# Reading the Interface: Binder Substitutions Against Flavin Prenyltransferase UbiX

The target is flavin prenyltransferase UbiX, and the binder is a 70-residue minibinder.

Target sequence: MRIIVAVTGASGINYALALLEELKHQKIEVHLIISEWASVVLKKETNKKINDLKKLAHKTYSNTNLAASISSSSFLVDGMIIIPSSIKTISEIVHAHTNTLITRCADNMLKIKKPLVIGLRETPLSGPTLENLWELSLYGAIIFPLSPAFYHNPKKISDLEAFITGKALDLLGIKNNTFNRWETK

Starting binder, the first template: MLEEFRKELREIEEELAKLKGASPEEKARLYIRMSAVWSQVFDSDDDDEDWDEMFDTLEDFFELFAEYSQ

Structure prediction before any mutation:
């Protein structure tokens, strides 16, 4: 199974780290795209370095590398997730502005009808952003707010990260047991 | 290759010091230059301390750029 993971310059990069660690543990072939602004957020929010992220993926790409193999819709992948996604990235994708590797790969997912998951942490949201998200969902993207539920009885921040990781994997069609699922008798 | 990147970083630092008086076109050129260097360092696929220091420097430069571009 081959997945593109894209990390942009938005708060919530710890969710990307948790997801990447689980994908590596499951031996999923990850193609990781990192924007330069994600590098800044990584430094502000974590004690991790760029090379720590690179080690979690099968192959890594800067967001400016438009010559990369993954930029072609002929390079077949099973899905893509952007986590976290900036509001700028959302606006670019919904309007088919494909001048970066992330936006080009995302557009490929939409046109070949593969899963495209948009991990959104931003709060509050403006009317224009809500309109963009609504339109993007109509185009087939999955809008995934990075807002964890609490029914799994979290005790520490890593429990919240595990919930988000498990939900992201569900949306990508990857079996997992990273959190206690809601059950009724 | 390290020395070429170090020279580039010194030049970028000099341009950052002038950024508050720069035109929108000058700011855009500097951003493109910084982004290109970041991508080149990223693509070097090297895990030693010198490359980590270059990432740290570039990350500081992006923060300064954002501050000075307001």
């Amino acid at each position: 199974m081959r997945i593109i993971v894209a990390v942009t310059g938005a708060s919530g990069i710890n969710y990307a780290l948790a997801l990447l660690e689980e994908l590596k543990h499951q031996k999923i072939e990850v193609h990781l795209i990192i924007s330069e602004w994600a590098s800044v957020v990584l430094k502000k929010e974590t004690n991790k370095k760029i090379n720590d992220l690179k080690k979690l993926a099968h192959k890594t790409y800067s967001n400016t590398n438009l010559a990369a193999s993954i930029s072609s819709s002929s390079f077949l992948v099973d899905g893509m997730i952007i986590i976290p996604s900036s509001i700028k990235t959302i606006s670019e994708i919904v309007h088919a502005h494909t001048n970066t590797l992330i936006t080009r790969c995302a557009d490929n997912m939409l046109k070949i009808k593969k899963p495209l998951v948009i991990g959104l942490r931003e709060t509050p949201l403006s009317g224009p952003t809500l309109e963009n998200l609504w339109e993007l969902s109509l185009y087939g993207a999955i809008i995934f707010p990075l807002s964890p539920a609490f029914y799994h009885n979290p005790k520490k921040i890593s429990d919240l990260e595990a919930f988000i990781t498990g939900k992201a994997l569900d949306l990508l069609g990857i079996k997992n047991n990273t959190f206690n699922r809601w059950e009724t008798k | 290759m390290l020395e070429e990147f170090r020279k580039e970083l010194r030049e970028i630092e000099e341009e950052l010091a002038k950024l508050k008086g720069a035109s929108p076109e000058e700011k855009a050129r500097l951003y493109i230059r910084m982004s290109a260097v970041w991508s080149q360092v990223f693509d070097s696929d090297d895990d030693d301390e010198d490359w980590d220091e270059m990432f740290d420097t570039l990350e500081d430069f992006f923060e300064l750029f954002a501050e000075y571009s307001q």

All structures and effects described here were computed from models of the interface; none was measured by experiment.

## 1. p.Asp47Leu, p.Asp56Glu and p.Ala66Ser

Problem: A mutant carries p.Asp47Leu in the loop after helix 2, with p.Asp56Glu and p.Ala66Ser in helix 3. Would you expect this set to help the binder engage the target?

Solution: No, predicted engagement is about unchanged, and the template stays. Residue 47 rests against the target's Asn51 as either Asp or Leu. Glu56 keeps the salt bridge to the target's Lys49 but loses the backbone hydrogen bond to Lys43. Residue 66 only grazes the target's Trp37 in both versions. Keeping the acid at 56 probably preserves much of its role, since Glu carries the same charge as Asp.

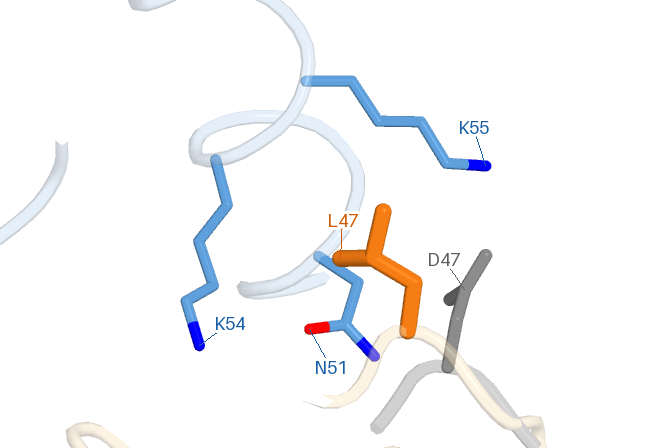
Close-up of p.Asp47Leu, with the old side chain gray, the new one orange and the target's Asn51, Lys54 and Lys55 blue. In every panel, a dashed line is a polar contact in that particular model; the text goes by what most predictions agree on, which may be fewer bonds.

## 2. p.Trp38Val and p.Glu59Lys

Problem: The next mutant has p.Trp38Val in helix 2 and p.Glu59Lys in helix 3. Can the pair be regarded as beneficial for engagement of the target?

Solution: No, it is detrimental: predicted binding is far worse, and the template stays. Trp38 lies against the target's Ile34, Ser35, Glu36, Ser39 and Ser62, while Glu59 hydrogen-bonds to Ser39 and also touches Val40 and Lys43. The mutant's modelled placement is too uncertain to read new contacts. Lys59 would bring positive charge towards the target's Lys43, a likely problem, though the smaller Val38 may share the blame.

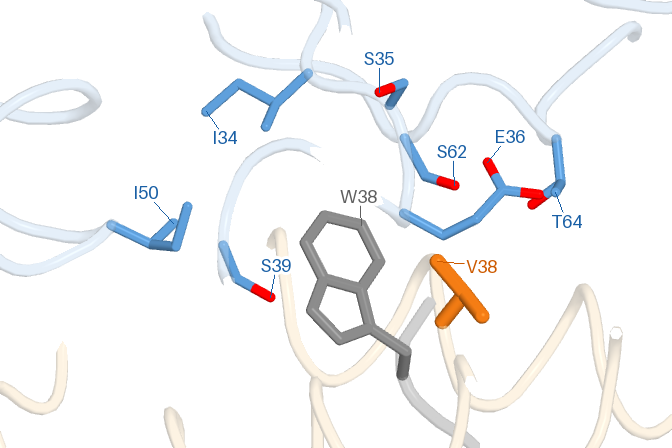
Close-up of p.Trp38Val, with the target's Ile34, Ser35, Glu36, Ser39, Ile50, Ser62 and Thr64.

## 3. p.Glu8Gln and p.Phe65Trp

Problem: Now p.Glu8Gln in helix 1 joins p.Phe65Trp in helix 3. Rate the pair: helps, hurts, or neutral?

Solution: Helps. The mutant is predicted to bind better and becomes the new template. Neither position has a lasting contact with the target, before or after, so the interface does not explain the gain, and the two substitutions cannot be told apart.

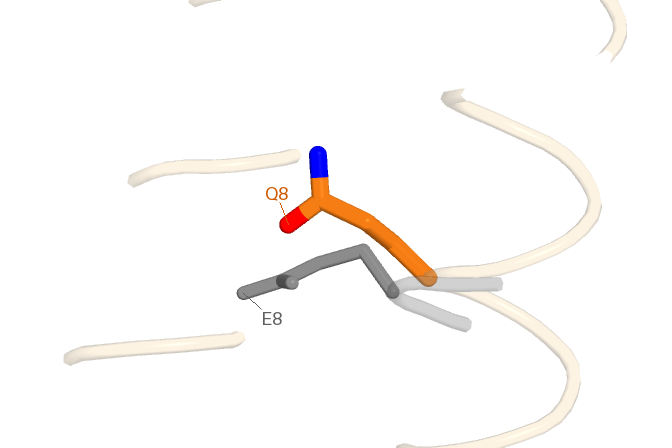
Close-up of p.Glu8Gln, where no target residue is close enough to be drawn.

## 4. p.Phe55Leu and p.Glu59Asp

Problem: Two helix 3 residues change, p.Phe55Leu and p.Glu59Asp. What happens to binding of the target?

Solution: Binding probably stays about level, and the template stays. Leu55 still meets the target's Ile50, and Asp59 still hydrogen-bonds to Ser39 while touching Val40 and Lys43. Elsewhere the binder's Asp52 loses its contacts with Lys49 and Asn51, while its Asp43 gains a hydrogen bond to the backbone of Ser62. Both swaps are conservative, one greasy and one acidic, which probably explains the small effect.

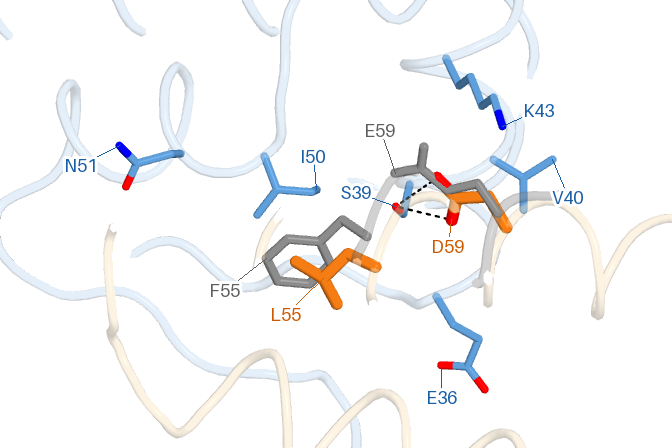
Close-up of p.Glu59Asp and p.Phe55Leu, with the target's Glu36, Ser39, Val40, Lys43, Ile50 and Asn51.

## 5. p.Tyr31Gln, p.Trp38Phe, p.Asp52Ala and p.Phe62Val

Problem: This mutant combines p.Tyr31Gln and p.Trp38Phe in helix 2 with p.Asp52Ala and p.Phe62Val in helix 3. Is there any binding benefit?

Solution: None. The set is a liability, with predicted binding far worse, and the template stays. In the template, Tyr31 hydrogen-bonds to the target's Glu36 and Trp37, Trp38 covers a patch from Ile34 to Ser62, Asp52 contacts Lys49 and Asn51, and Phe62 touches Glu36, Trp37 and Val40. No reliable replacement contacts emerge from the model. Every change trims a side chain, so lost contact area is a likely cause, but the set cannot say which loss matters most.

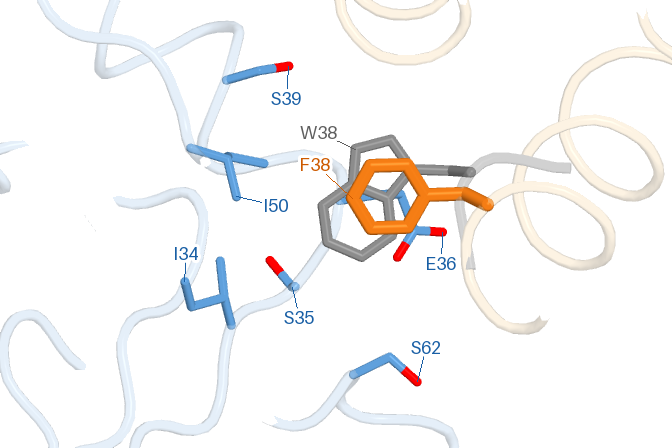
Close-up of p.Trp38Phe, with the target's Ile34, Ser35, Glu36, Ser39, Ile50 and Ser62.

## 6. p.Phe42Leu, p.Asp43Glu, p.Asp48Ser and p.Asp56Ser

Problem: Here p.Phe42Leu and p.Asp43Glu sit in helix 2, p.Asp48Ser in the following loop and p.Asp56Ser in helix 3. Would you expect the set to help the binder engage the target?

Solution: Yes, it should help: predicted binding improves, and this mutant becomes the template. Leu42 gives up contact with the target's Ile50 and Tyr61 but keeps Ile34, Lys54, Thr60 and Ser62. Glu43 turns a glancing touch on Ser62 into contacts with Tyr61, Ser62 and Asn65, including hydrogen bonds to Asn65 and the backbone of Ser62. Ser48 still just brushes Asn51, and Ser56 adds a side-chain hydrogen bond to Lys43. Glu's longer side chain plausibly reaches more of the target than Asp's, though the gain belongs to the set.

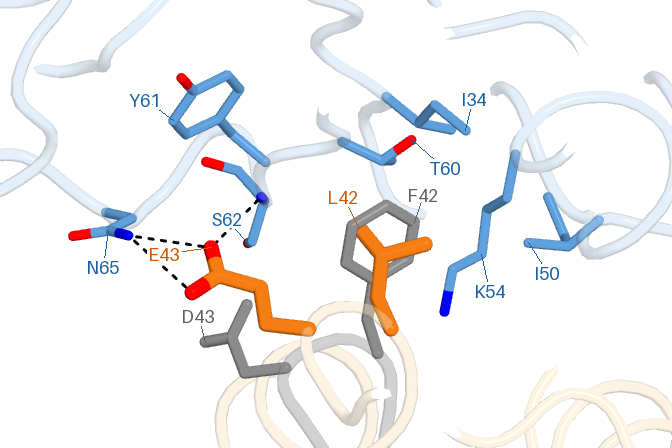
Close-up of p.Phe42Leu and p.Asp43Glu, with the target's Ile34, Ile50, Lys54, Thr60, Tyr61, Ser62 and Asn65.

## 7. p.Trp38Tyr, p.Asp47Thr and p.Glu59Gln

Problem: The new mutant pairs p.Trp38Tyr in helix 2 with p.Asp47Thr in the loop and p.Glu59Gln in helix 3. Can this be regarded as beneficial for engagement of the target?

Solution: No, it is inconsequential, with predicted binding about the same, and the template stays. Tyr38 gains hydrogen bonds to the backbone of the target's Ile34 and Ser35 but no longer packs against Ile34 or Ser62. Thr47 adds a backbone hydrogen bond to Asn51. Gln59 still reaches Ser39 and Lys43 but leaves Val40. Gains and losses may simply offset each other.

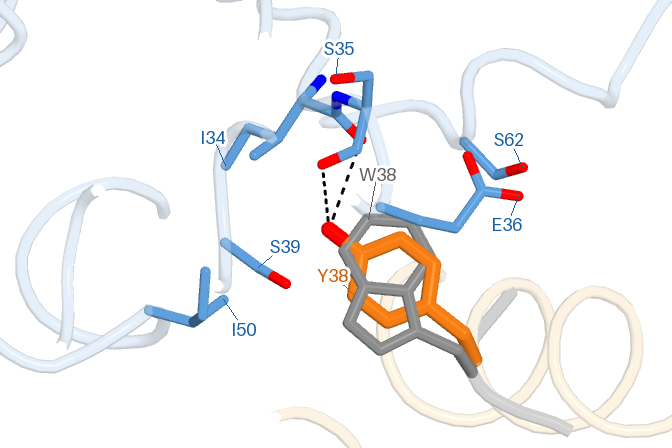
Close-up of p.Trp38Tyr, with the target's Ile34, Ser35, Glu36, Ser39, Ile50 and Ser62.

## 8. p.Asp47Thr, p.Leu58Ile and p.Glu59Gln

Problem: Trp38 is kept this time, while p.Asp47Thr in the loop joins p.Leu58Ile and p.Glu59Gln in helix 3. Rate the set: helps, hurts, or neutral?

Solution: Helps. Binding is predicted to improve, and the mutant becomes the template. Thr47 makes a backbone hydrogen bond to the target's Asn51 and lies against Lys54 and Lys55. Gln59 hydrogen-bonds to the backbone of Ser39 and touches Lys43 and Ile50. Residue 58 has no lasting target contact in either form. Removing Asp47's charge does not obviously explain the gain beside two lysines, so the new contacts are the better clue, and no single substitution earns the credit.

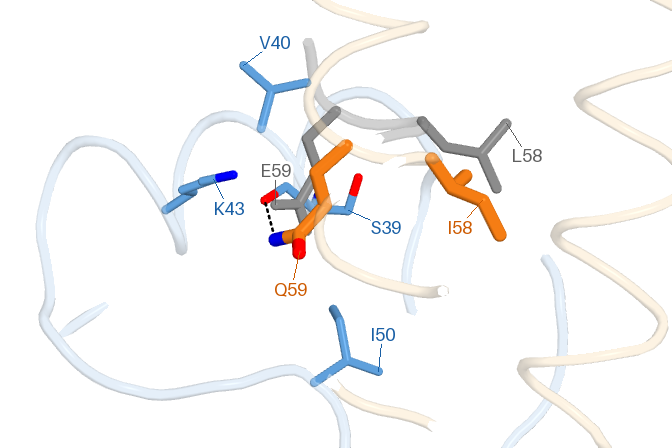
Close-up of p.Glu59Gln and p.Leu58Ile, with the target's Ser39, Val40, Lys43 and Ile50.

## 9. p.Leu19Val and p.Trp38Tyr

Problem: p.Trp38Tyr returns in helix 2, now on the new template and beside p.Leu19Val in helix 1. What happens to binding of the target?

Solution: Binding probably deteriorates, and the template stays. Tyr38 again hydrogen-bonds to the backbone of the target's Ile34 and Ser35, but the contacts of Trp38 with Ile34 and Ile50 disappear. Residue 19 has no steady contact in either form. Tyr's smaller ring system probably covers less of the greasy surface, although p.Leu19Val could contribute from within the binder.

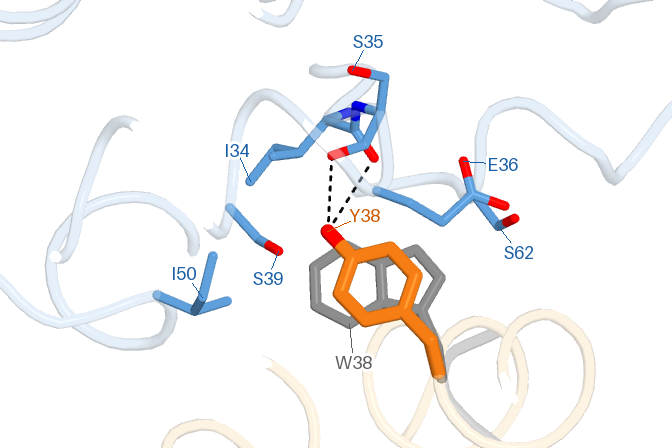
Close-up of p.Trp38Tyr, with the target's Ile34, Ser35, Glu36, Ser39, Ile50 and Ser62.

## 10. p.Glu43Ser and p.Gln59Glu

Problem: One mutant carries p.Glu43Ser in helix 2 and p.Gln59Glu in helix 3. Is there any binding benefit?

Solution: None; predicted binding is far worse, and the template stays. Glu43 contacts the target's Tyr61, Ser62 and Asn65, whereas Ser43 offers only a backbone hydrogen bond to Lys59. Glu59 keeps Ser39 but loses Lys43 and Ile50. Ser is probably too short to replace Glu43's contacts, though the pair does not separate the two effects.

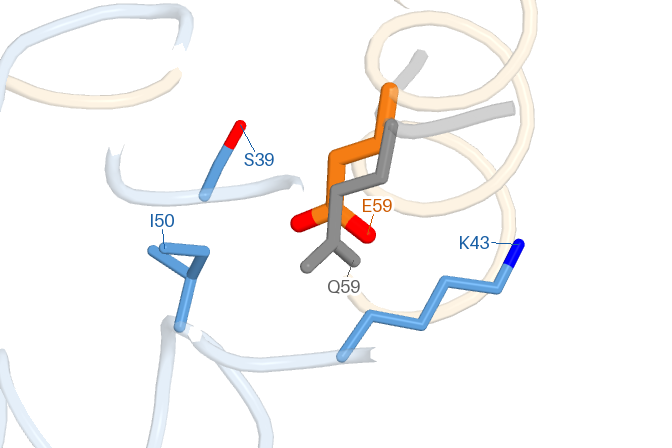
Close-up of p.Gln59Glu, with the target's Ser39, Lys43 and Ile50.

## 11. p.Glu43Asp, p.Ser44Asp, p.Asp52Ser and p.Glu63Phe

Problem: The mutant has p.Glu43Asp in helix 2, p.Ser44Asp in the loop, and p.Asp52Ser and p.Glu63Phe in helix 3. Would you expect it to engage the target better?

Solution: No, it should hinder engagement severely, according to the prediction, and the template stays. Glu43 holds Ser62 and Asn65, Ser44 makes a backbone hydrogen bond to Lys54, and Asp52 and Glu63 form salt bridges with the target's Lys49 and Lys44. The mutant's own contacts cannot be modelled dependably. Losing two acids that face lysines is a plausible cause, but not an isolated one.

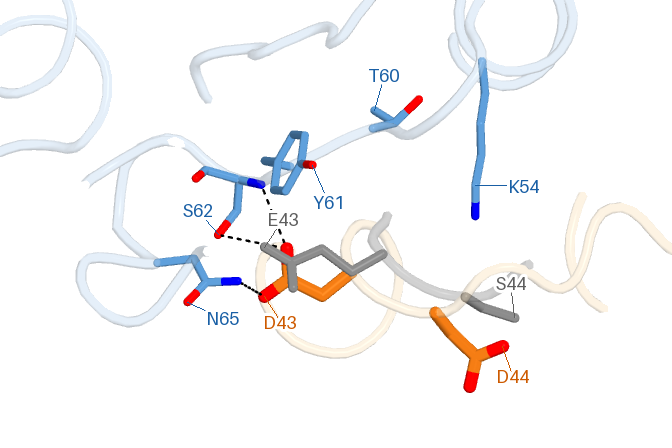
Close-up of p.Glu43Asp and p.Ser44Asp, with the target's Lys54, Thr60, Tyr61, Ser62 and Asn65.

## 12. p.Ser39Thr, p.Asp52Glu, p.Phe62Trp and p.Ala66Met

Problem: p.Ser39Thr in helix 2 accompanies p.Asp52Glu, p.Phe62Trp and p.Ala66Met in helix 3. Can the set be regarded as beneficial for engagement of the target?

Solution: No, it is detrimental, with predicted binding worse, and the template stays. Thr39 keeps hydrogen bonds to the target's Ser62 and Thr64, Trp62 still meets Glu36, and Met66 still meets Trp37. Glu52 gains contact with Asn51 but loses the salt bridge to Lys49. Elsewhere, the binder's Ser35 loses its hydrogen bond to Glu36 and Trp38 leaves Ile50. These scattered losses may matter, but most edited positions keep their contacts, so the result is only partly explained.

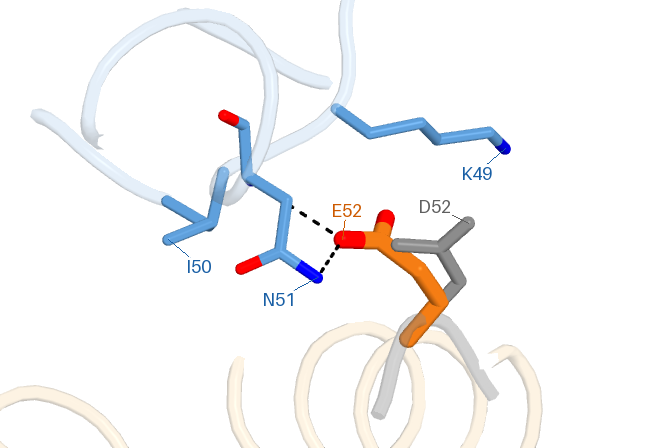
Close-up of p.Asp52Glu, with the target's Lys49, Ile50 and Asn51.

## 13. p.Ser48Asn, p.Phe55Glu, p.Phe62Lys and p.Glu63Asp

Problem: p.Ser48Asn changes the loop, while p.Phe55Glu, p.Phe62Lys and p.Glu63Asp change helix 3. Rate the set: helps, hurts, or neutral?

Solution: Hurts. The predicted loss is large, and the template stays. Ser48 makes a backbone hydrogen bond to the target's Asn51, Phe55 touches Ile50, Asn51 and Lys54, Phe62 meets Glu36, and Glu63 pairs with Lys44. The altered interface is not resolved well enough to compare. Placing a charged Glu beside Ile50 where Phe sat is a likely cost, though four changes arrive together.

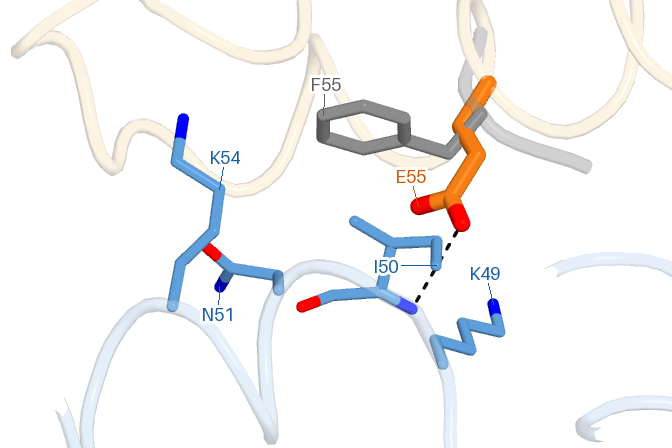
Close-up of p.Phe55Glu, with the target's Lys49, Ile50, Asn51 and Lys54.

## 14. p.Trp38Ile, p.Glu43Arg, p.Trp51Ser and p.Asp52Gln

Problem: Helix 2 takes p.Trp38Ile and p.Glu43Arg, and helix 3 takes p.Trp51Ser and p.Asp52Gln. What happens to binding of the target?

Solution: Binding probably deteriorates sharply, and the template stays. Trp38 covers the target's Ile34, Glu36, Ser39 and Ile50; Glu43 holds Ser62 and Asn65; Trp51 just skims Asn51; and Asp52 pairs with Lys49. What replaces these contacts remains unclear in the model. Gln52 has no charge to offer Lys49, one probable loss among several.

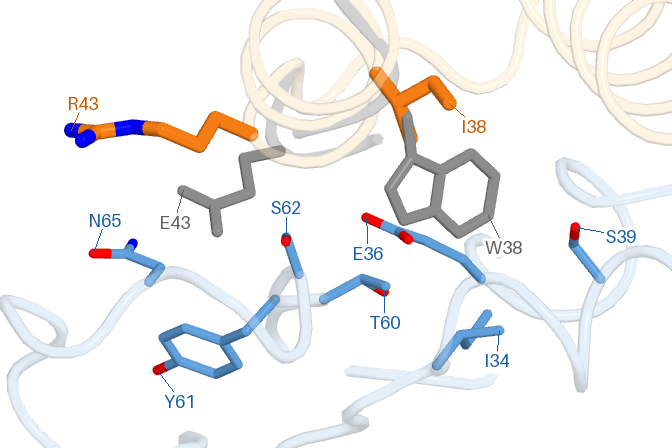
Close-up of p.Trp38Ile and p.Glu43Arg, laid onto the earlier design's pose, with the target's Ile34, Glu36, Ser39, Thr60, Tyr61, Ser62 and Asn65.

## 15. p.Glu43Val, p.Thr47Ser, p.Gln59Asn and p.Phe62His

Problem: The mutant combines p.Glu43Val in helix 2, p.Thr47Ser in the loop, and p.Gln59Asn and p.Phe62His in helix 3. Is there any binding benefit?

Solution: None. Predicted binding is far worse, and the template stays. Glu43 hydrogen-bonds to the target's Asn65 and the backbone of Ser62, Thr47 lies against Lys54 and Lys55, Gln59 reaches Ser39, Lys43 and Ile50, and Phe62 meets Glu36. The model gives no trustworthy view of the substitutes. Val's side chain cannot form Glu43's hydrogen bonds, a likely part of the loss.

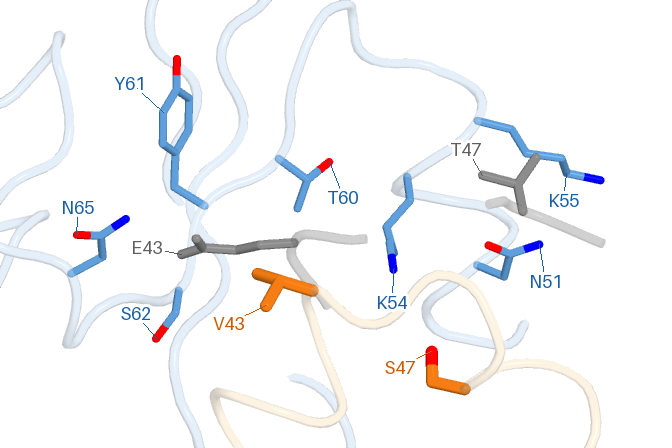
Close-up of p.Glu43Val and p.Thr47Ser, with the target's Asn51, Lys54, Lys55, Thr60, Tyr61, Ser62 and Asn65.

## The overall best design

The best design is the mutant from problem 8, which also carries the substitutions kept from problems 3 and 6. It is predicted to bind far better than the starting binder.

Final binder: MLEEFRKQLREIEEELAKLKGASPEEKARLYIRMSAVWSQVLESDDTSEDWDEMFSTIQDFFELWAEYSQ

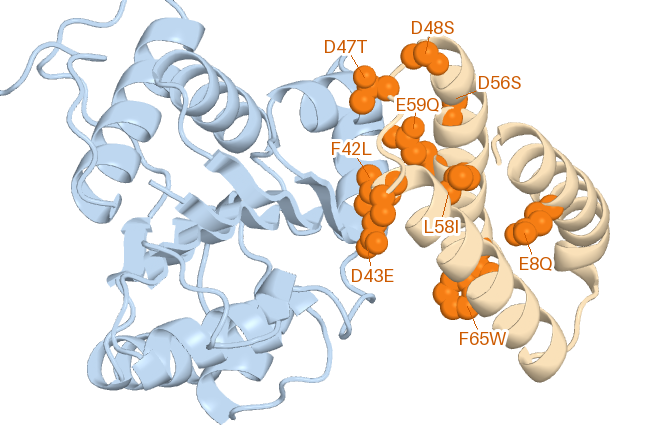
The whole final complex, with the target pale blue, the binder pale orange and the side chains that differ from the start shown as orange spheres.

## What this target wants from a binder

The predictions favor a large aromatic at binder position 38, set against the target's Ile34, Glu36, Ser39 and Ile50. Trp is the safest choice: Tyr is level in one set and worse in another, while sets with Val, Phe or Ile fare far worse. Position 42 suits a greasy residue, with Leu part of an improved set. Position 55 accepts Phe or Leu against Ile50, but the set with Glu fails badly.

At position 43, the predictions favor Glu, which reaches Tyr61, Ser62 and Asn65; every later set that replaces it is far worse. Acids at 52, 60 and 63 suit the lysines at 49, 43 and 44. Changes at 52 and 63 appear only in losing sets, and 60 is never tested. Position 59 works best with Gln, tolerates Glu or Asp in some settings, and is a poor place for Lys beside Lys43. Thr47 and Ser56 belong to improved sets and make polar contacts.

What to avoid, then, is shrinking Trp38, shortening or replacing Glu43, and stripping acids from the lysine-facing side. Most of these substitutions were tried together, so each lesson is a predicted tendency rather than a proven rule.